The target is an Lcl C-terminal domain-containing protein from Nitrospinaceae.

Target sequence: MDAKDLYEDTPRGVIVDKKMNLEWLPKDARGDLGKWVTWDEANYYIQTMRNVYAGGHADWRLPTKEEALSLYNEDLSLVDWEGETIHIHPAFVPKCGRVIWTSEANEEGQACAVNLQDGTAEFVDKLNRDEYTTRLVRSPNSKGK

Starting minibinder sequence: SEEERERKLREFLEEVEEKVEATPPEDHMDLLFEIMREADARGLEEDTGKIMAAANAFISRKKKERERQ

Co-folded model of the target and the binder:
């Protein structure tokens, strides 16, 4: 299946991910908040989006490292907040951040972030903020799709 | 000063509470995004986590009050 066929925009305001059987919000935290976030602030953003039932759902979460890395494909392109190319599906809303927080954290005060410009992952200080964003994901109910 | 920054944050959070109370739950998502942009304009960008936590609590409280009615 062509990489462009693995993601679908929907009238519900979510992106269906056929590759991983997930749903994503179309905007990142930068697009919604107008600012960059630390790892802890990304977790407050999750609580907001759950509380307001974004996209009709209350089970949004941070992606895992594997889920975040799965967004990257060198054959896909979208522009980030400064007009640079990131390699994710164009159904997502452009002018977004390139480095997204994931759910993996360690006891050294670090969390894993994935760079969507080059498809790499690394553990960094949870207090990093400049140019860090996140994207929220959910695992759809198999009955409800 | 630390005292001045704390006072500014406290005053802003009072405004946030009033806005959440005055706003229908259907509009709380857009309201929060506007609140976060306004916080930056007031020099409160380092307090993003505190502001979001407080706003989440106000939204949750309003949502529960509506459910009782």
């Amino acid at each position: 299946m062509d990489a462009k066929d693995l993601y679908e925009d929907t009238p519900r305001g979510v992106i269906v991910d056929k590759k991983m059987n997930l749903e994503w919000l179309p905007k990142d935290a930068r697009g919604d908040l107008g600012k960059w976030v630390t790892w802890d602030e990304a977790n407050y953003y999750i609580q907001t989006m759950r509380n307001v039932y974004a996209g009709g759902h209350a089970d949004w979460r941070l992606p895992t490292k594997e889920e975040a890395l799965s967004l990257y494909n060198e054959d896909l392109s979208l522009v980030d907040w400064e007009g640079e190319t990131i390699h994710i599906h164009p159904a997502f809303v452009p002018k977004c951040g390139r480095v997204i927080w994931t759910s993996e954290a360690n006891e050294e005060g670090q969390a894993c972030a994935v760079n969507l410009q080059d498809g790499t992952a690394e553990f960094v200080d949870k207090l990093n903020r400049d140019e860090y964003t996140t994207r929220l994901v959910r695992s759809p109910n198999s009955k409800g799709k | 000063s630390e005292e001045e920054r704390e006072r500014k944050l406290r005053e802003f959070l009072e405004e946030v509470e009033e806005k959440v109370e005055a706003t229908p739950p259907e509009d709380h998502m857009d309201l929060l995004f506007e609140i976060m942009r306004e916080a930056d304009a007031r020099g409160l960008e380092e307090d993003t986590g505190k502001i979001m936590a407080a706003a989440n609590a106000f939204i949750s409280r309003k949502k529960k009050e509506r459910e009782r009615q």

Structures and outcomes alike are computed, so every verdict rests on a prediction rather than a laboratory measurement.

The first candidate makes three swaps in the binder's helix 2, D27->E, M29->L and L32->F, and is a better predicted binder than the starting design. Position 27 has no steady target contact before or after, and L29 rests on target M49 and V52 as the methionine does. F32 keeps the leucine's contact with target T48 and also reaches target Y45. The aromatic ring plausibly covers more nonpolar surface, though no single swap can take the credit. All three carry forward into the baseline, the best design so far.

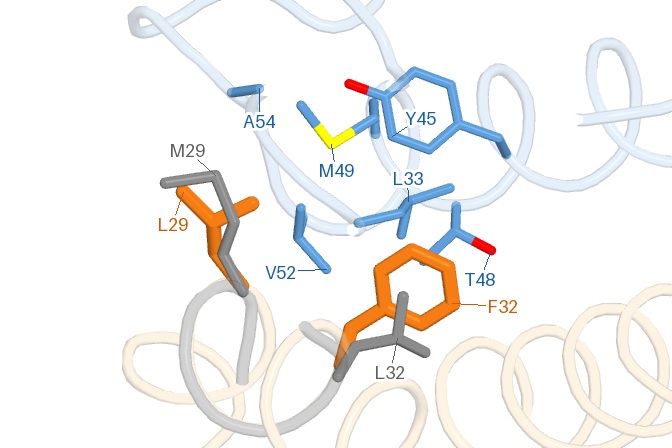
M29->L and L32->F near target Y45, T48, M49 and V52, with old side chains gray, new ones orange and target residues blue. The close-ups each come from a single predicted structure, whose polar contacts are dashed; the text follows the consensus of the predictions, so the two can differ.

Pairing E46->W in a binder loop with T48->W in helix 3 is predicted to diminish binding sharply. Binder E46 only grazes target R129, and W46 finds no steady partner. Binder T48 hydrogen-bonds to target K35 and touches target E41, whereas W48 lies against target L33 and K35 without that bond. A bulky ring may be a poor substitute for a small hydroxyl beside these charged residues. Neither swap is kept.

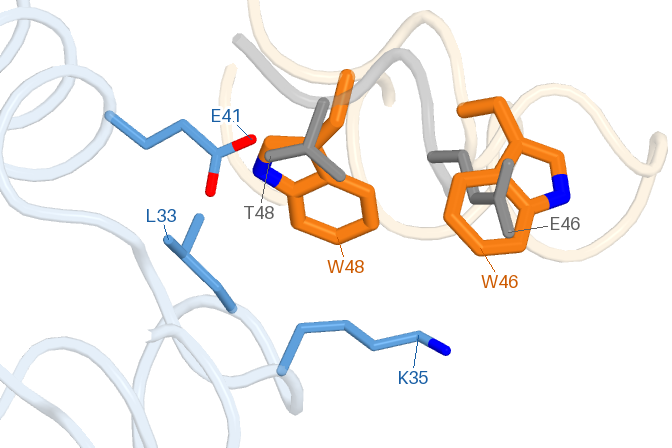
Binder T48->W and E46->W, shown with target L33, K35 and E41.

With I59->F in helix 3, predicted binding is essentially unchanged. The isoleucine touches target V52, and the phenylalanine adds target T48. Helix 2 also gains some packing, but binder S60 loses a hydrogen bond to target N51. The gains and the loss may cancel, and the baseline keeps I59.

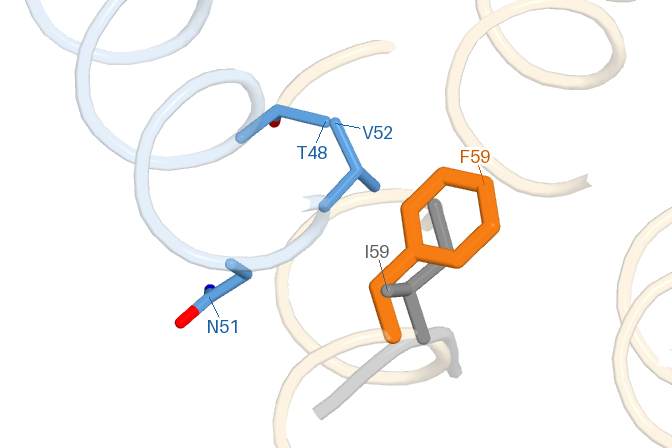
I59->F beside target T48, N51 and V52.

E18->R in helix 1 and M52->L in helix 3 together give a better predicted binder. Neither residue at position 18 steadily contacts the target. L52 keeps the methionine's contacts with target E41 and Y44 but gives up target L33 and Y45, while binder F32 gains target L33 and M49. The shorter, branched leucine may let that ring settle in, although the two swaps are not tested apart. Both enter the baseline.

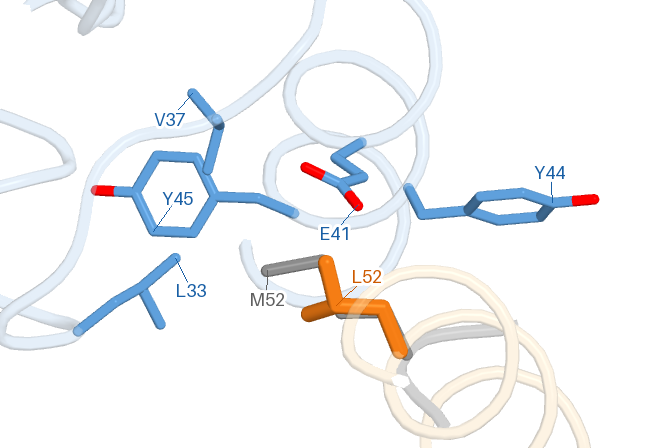
M52->L among target L33, V37, E41, Y44 and Y45.

The single swap L52->A yields a far poorer predicted binder. In the baseline, the leucine sits against target E41 and Y44; with alanine, the binder cannot be placed reliably on the target. A methyl group probably falls short of a space that leucine or methionine can fill. L52 stays.

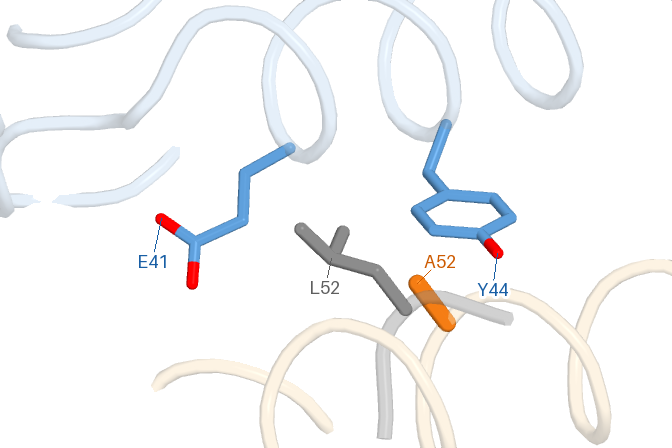
L52->A, shown with target E41 and Y44.

In helix 2, L29->F is predicted to diminish binding greatly. The ring retains the leucine's partners, target M49 and V52, and adds target A54. Meanwhile, target K35 trades a backbone hydrogen bond with binder M36 for a hydrogen bond with binder T48. These contacts do not explain so large a drop, though the site may accommodate an aliphatic chain more easily than a rigid ring. The baseline keeps L29.

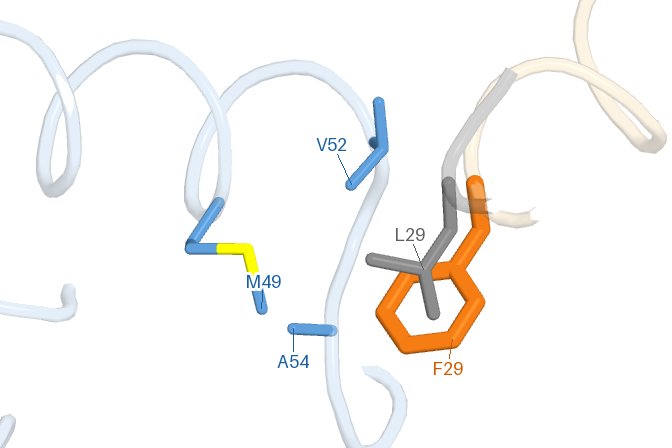
L29->F against target M49, V52 and A54.

The next candidate applies I59->F to the baseline that now carries R18 and L52, and the swap is predicted to boost binding. As before, the ring spans target T48 and V52 where isoleucine meets only V52. This time binder S60 has no hydrogen bond to lose, and binder T48 regains its bond to target K35, which may account for the different result. The worth of a swap can depend on the rest of the sequence. F59 joins the baseline.

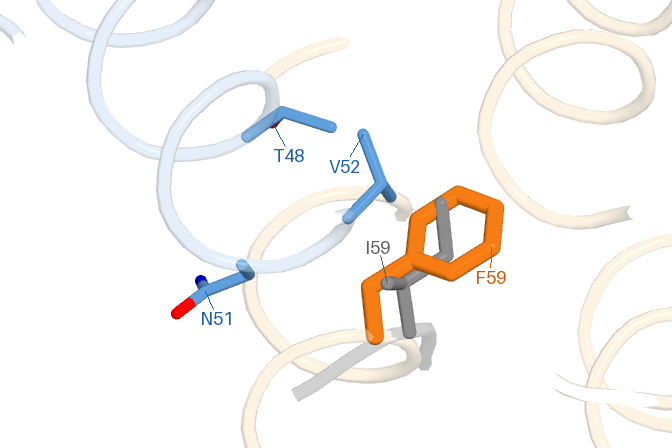
I59->F with target T48, N51 and V52 alongside.

Combining F32->M in helix 2 with N56->R in helix 3 makes a much poorer predicted binder. In the baseline, F32 nestles among target L33, Y45, T48 and M49, while N56 hydrogen-bonds to target Q47, N51 and the backbone of target T48. The candidate has no dependable bound arrangement, so its contacts cannot be read. Two long, flexible side chains may disturb both the packing and the polar network. Both swaps are dropped.

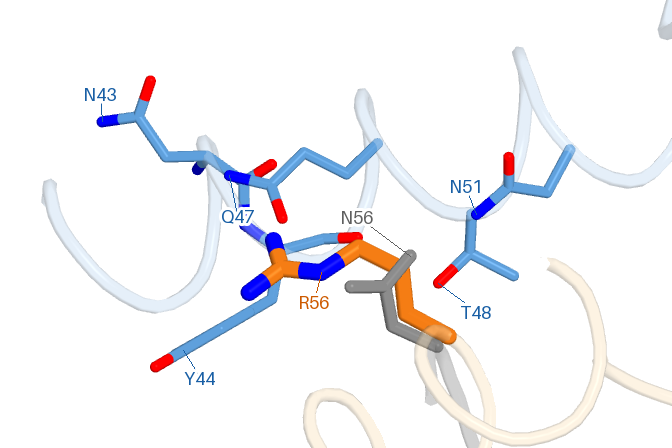
N56->R, laid onto the baseline's pose, near target Y44, Q47, T48 and N51.

L29->W and F33->H, both in helix 2, are predicted to diminish binding severely. Baseline L29 touches target M49, V52 and A54, and F33 touches target D32 and M49; after the swaps, the binder's placement is too uncertain to interpret. Tryptophan may be too bulky at position 29, in line with the phenylalanine result, and histidine puts a more polar ring beside target M49. Either could contribute, and the baseline stands.

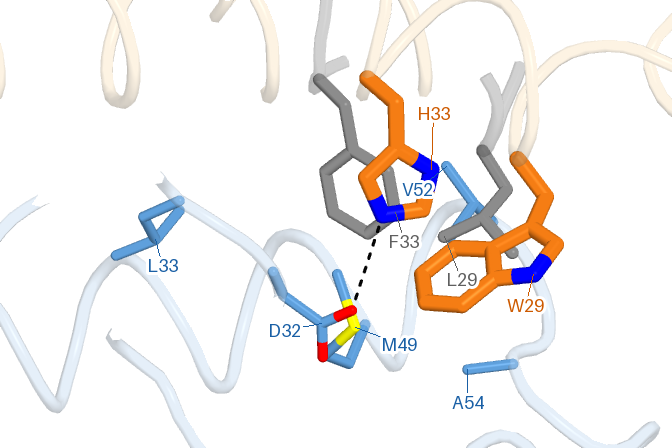
L29->W and F33->H, shown with target D32, L33, M49, V52 and A54.

A candidate carrying H28->V and F32->N in helix 2 is a far poorer predicted binder. Position 28 touches target V52 with either side chain. N32, however, only brushes target T48, where the phenylalanine also covers target L33, Y45 and M49. The likelier cause is that a small amide leaves this largely hydrophobic patch unfilled, though the pairing prevents certainty. Neither swap carries forward.

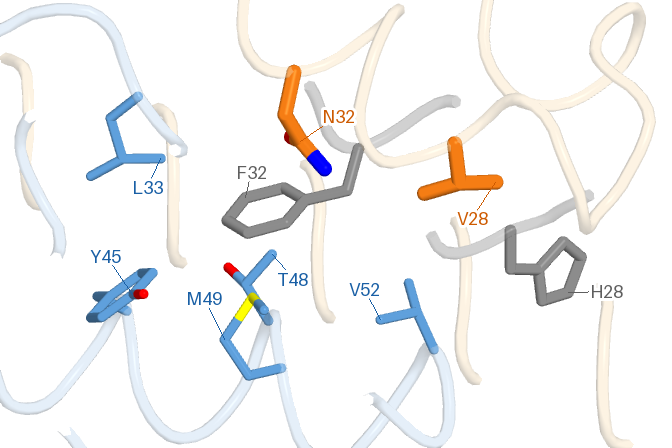
F32->N and H28->V near target L33, Y45, T48, M49 and V52.

K63->H, toward the end of helix 3, is predicted to diminish binding. The lysine lies along target N51. Histidine keeps that contact, hydrogen-bonds to the same residue's backbone and reaches target Y53. The contacts offer no explanation for the decline, a reminder that extra interactions need not improve a prediction. K63 remains.

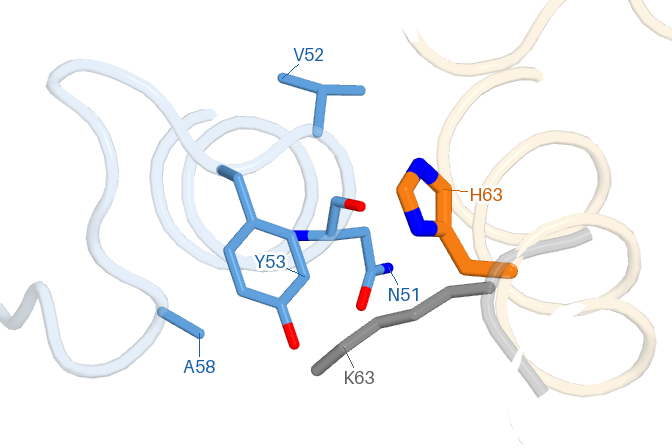
K63->H beside target N51, V52, Y53 and A58.

On its own, N56->M in helix 3 produces a much poorer predicted binder. Methionine leans on target Y44 and Q47 but makes none of the asparagine's hydrogen bonds to target Q47, N51 and the T48 backbone. An amide can both donate and accept such bonds, and this isolated swap suggests that nonpolar packing cannot replace them. The baseline retains N56.

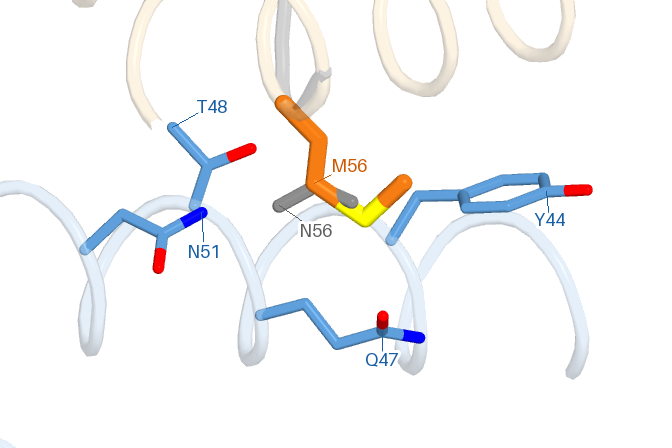
N56->M facing target Y44, Q47, T48 and N51.

F32->N and F33->M in helix 2, together with A53->R in helix 3, give a poorer predicted binder. N32 holds only target T48 out of the ring's former partners, and position 33 shifts from target D32 and M49 to target L33 and G34. R53 keeps the alanine's contact with target Y44 and adds a hydrogen bond to it. The new interactions apparently fail to offset the lost aromatic packing, but the individual effects cannot be separated. All three swaps are set aside.

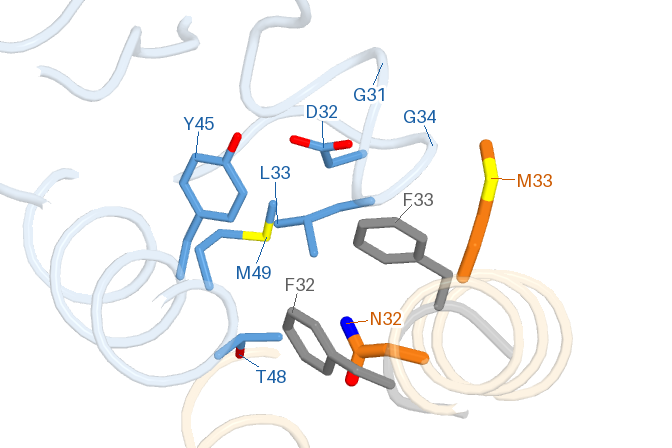
F32->N and F33->M near target D32, L33, G34, Y45, T48 and M49.

Two swaps in the binder's helix 3, T48->D and N56->Y, are predicted to diminish binding. D48 forms a salt bridge with target K35 in place of the threonine's hydrogen bond, and no longer touches target E41. Y56, like methionine, rests on target Y44 and Q47 without the asparagine's hydrogen bonds. Their loss may outweigh any benefit from the charge pair, whose own effect is unknown. The baseline is unchanged.

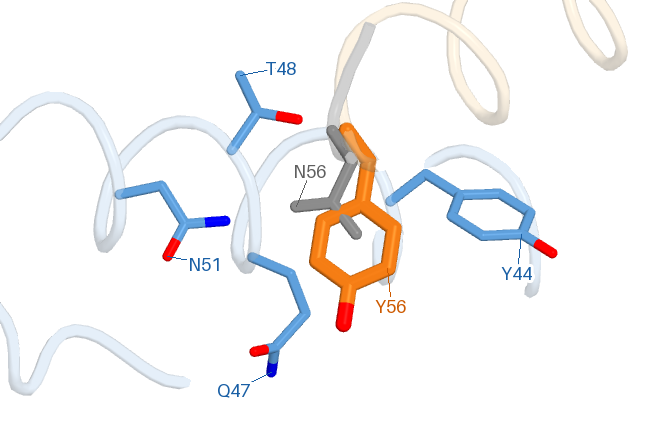
N56->Y facing target Y44, Q47, T48 and N51.

With M36->L in helix 2, the candidate is a poorer predicted binder. Both side chains touch target L33 and no other contact changes, so the cause is not evident. Methionine's longer, unbranched chain may simply fit this surface more closely. M36 is kept.

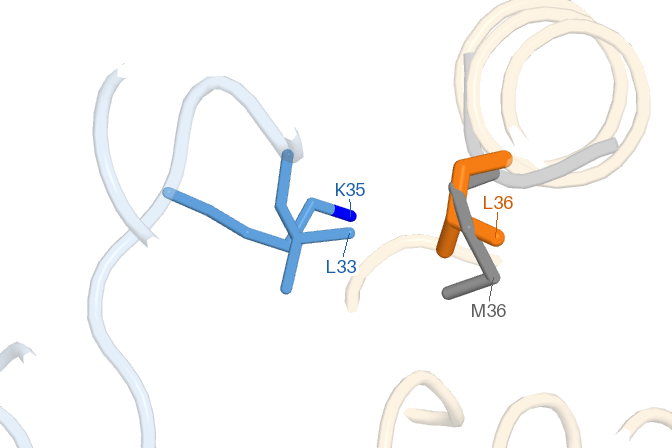
M36->L next to target L33 and K35.

F32->L in helix 2 plus N56->H in helix 3 is predicted to diminish binding substantially. Back at leucine, position 32 touches only target T48, losing target L33, Y45 and M49. H56 hydrogen-bonds to target N51 and the backbone of target Q47, but lacks the asparagine's bond to the target T48 backbone. Reduced packing, altered bond geometry or both could be responsible. Neither swap is adopted.

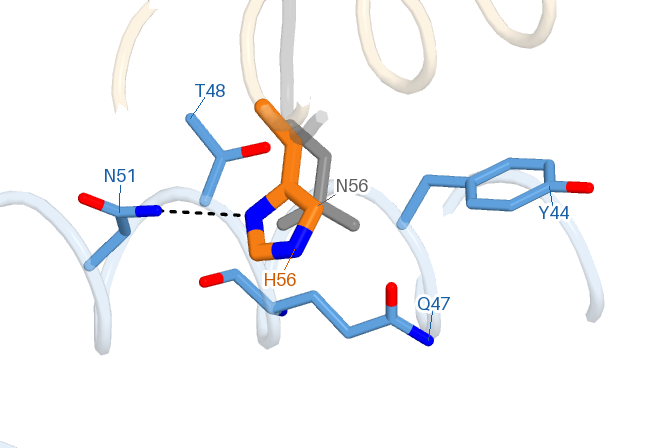
N56->H facing target Y44, Q47, T48 and N51.

The best design overall carries D27->E, M29->L, L32->F, E18->R, M52->L and I59->F, and is a far better predicted binder than the start, with a confidently modelled interface.

Final sequence: SEEERERKLREFLEEVERKVEATPPEEHLDLFFEIMREADARGLEEDTGKILAAANAFFSRKKKERERQ

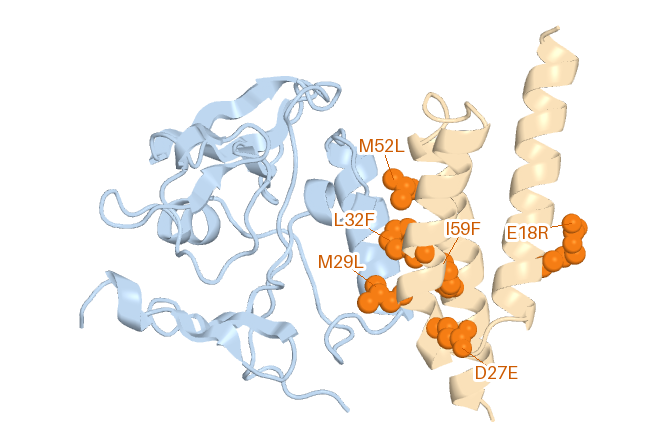
The whole final complex, with the target pale blue, the binder pale orange and side chains that differ from the start as orange spheres.

Against this target, the predictions favor a binder whose helices 2 and 3 cover the largely nonpolar surface formed by target L33, Y45, T48, M49 and V52. Phenylalanine appears to suit binder position 32: every candidate that replaces it fares worse, although each also carries another swap. Around it, the favored binder residues are leucine at 29, methionine at 36 and, less certainly, phenylalanine at 33. Position 52 calls for a medium-sized aliphatic chain such as leucine against target E41. Phenylalanine at 59, over target T48 and V52, helps once R18 and L52 are present.

On the polar side, the predictions favor asparagine at binder position 56, hydrogen-bonded to target Q47, N51 and the T48 backbone. The best design also holds target K35 through a hydrogen bond from binder T48 and a salt bridge from binder D40, a position left untested. Binder R18 and E27 make no steady target contact and have no demonstrated benefit of their own.

The clearest things to avoid in the binder, each predicted to diminish binding on its own, are phenylalanine at 29, alanine at 52 and methionine at 56, followed by leucine at 36 and histidine at 63. The combined swaps also argue, with less certainty, against smaller or polar residues at 32, other large side chains at 56, and tryptophan at 29 or at 46 and 48.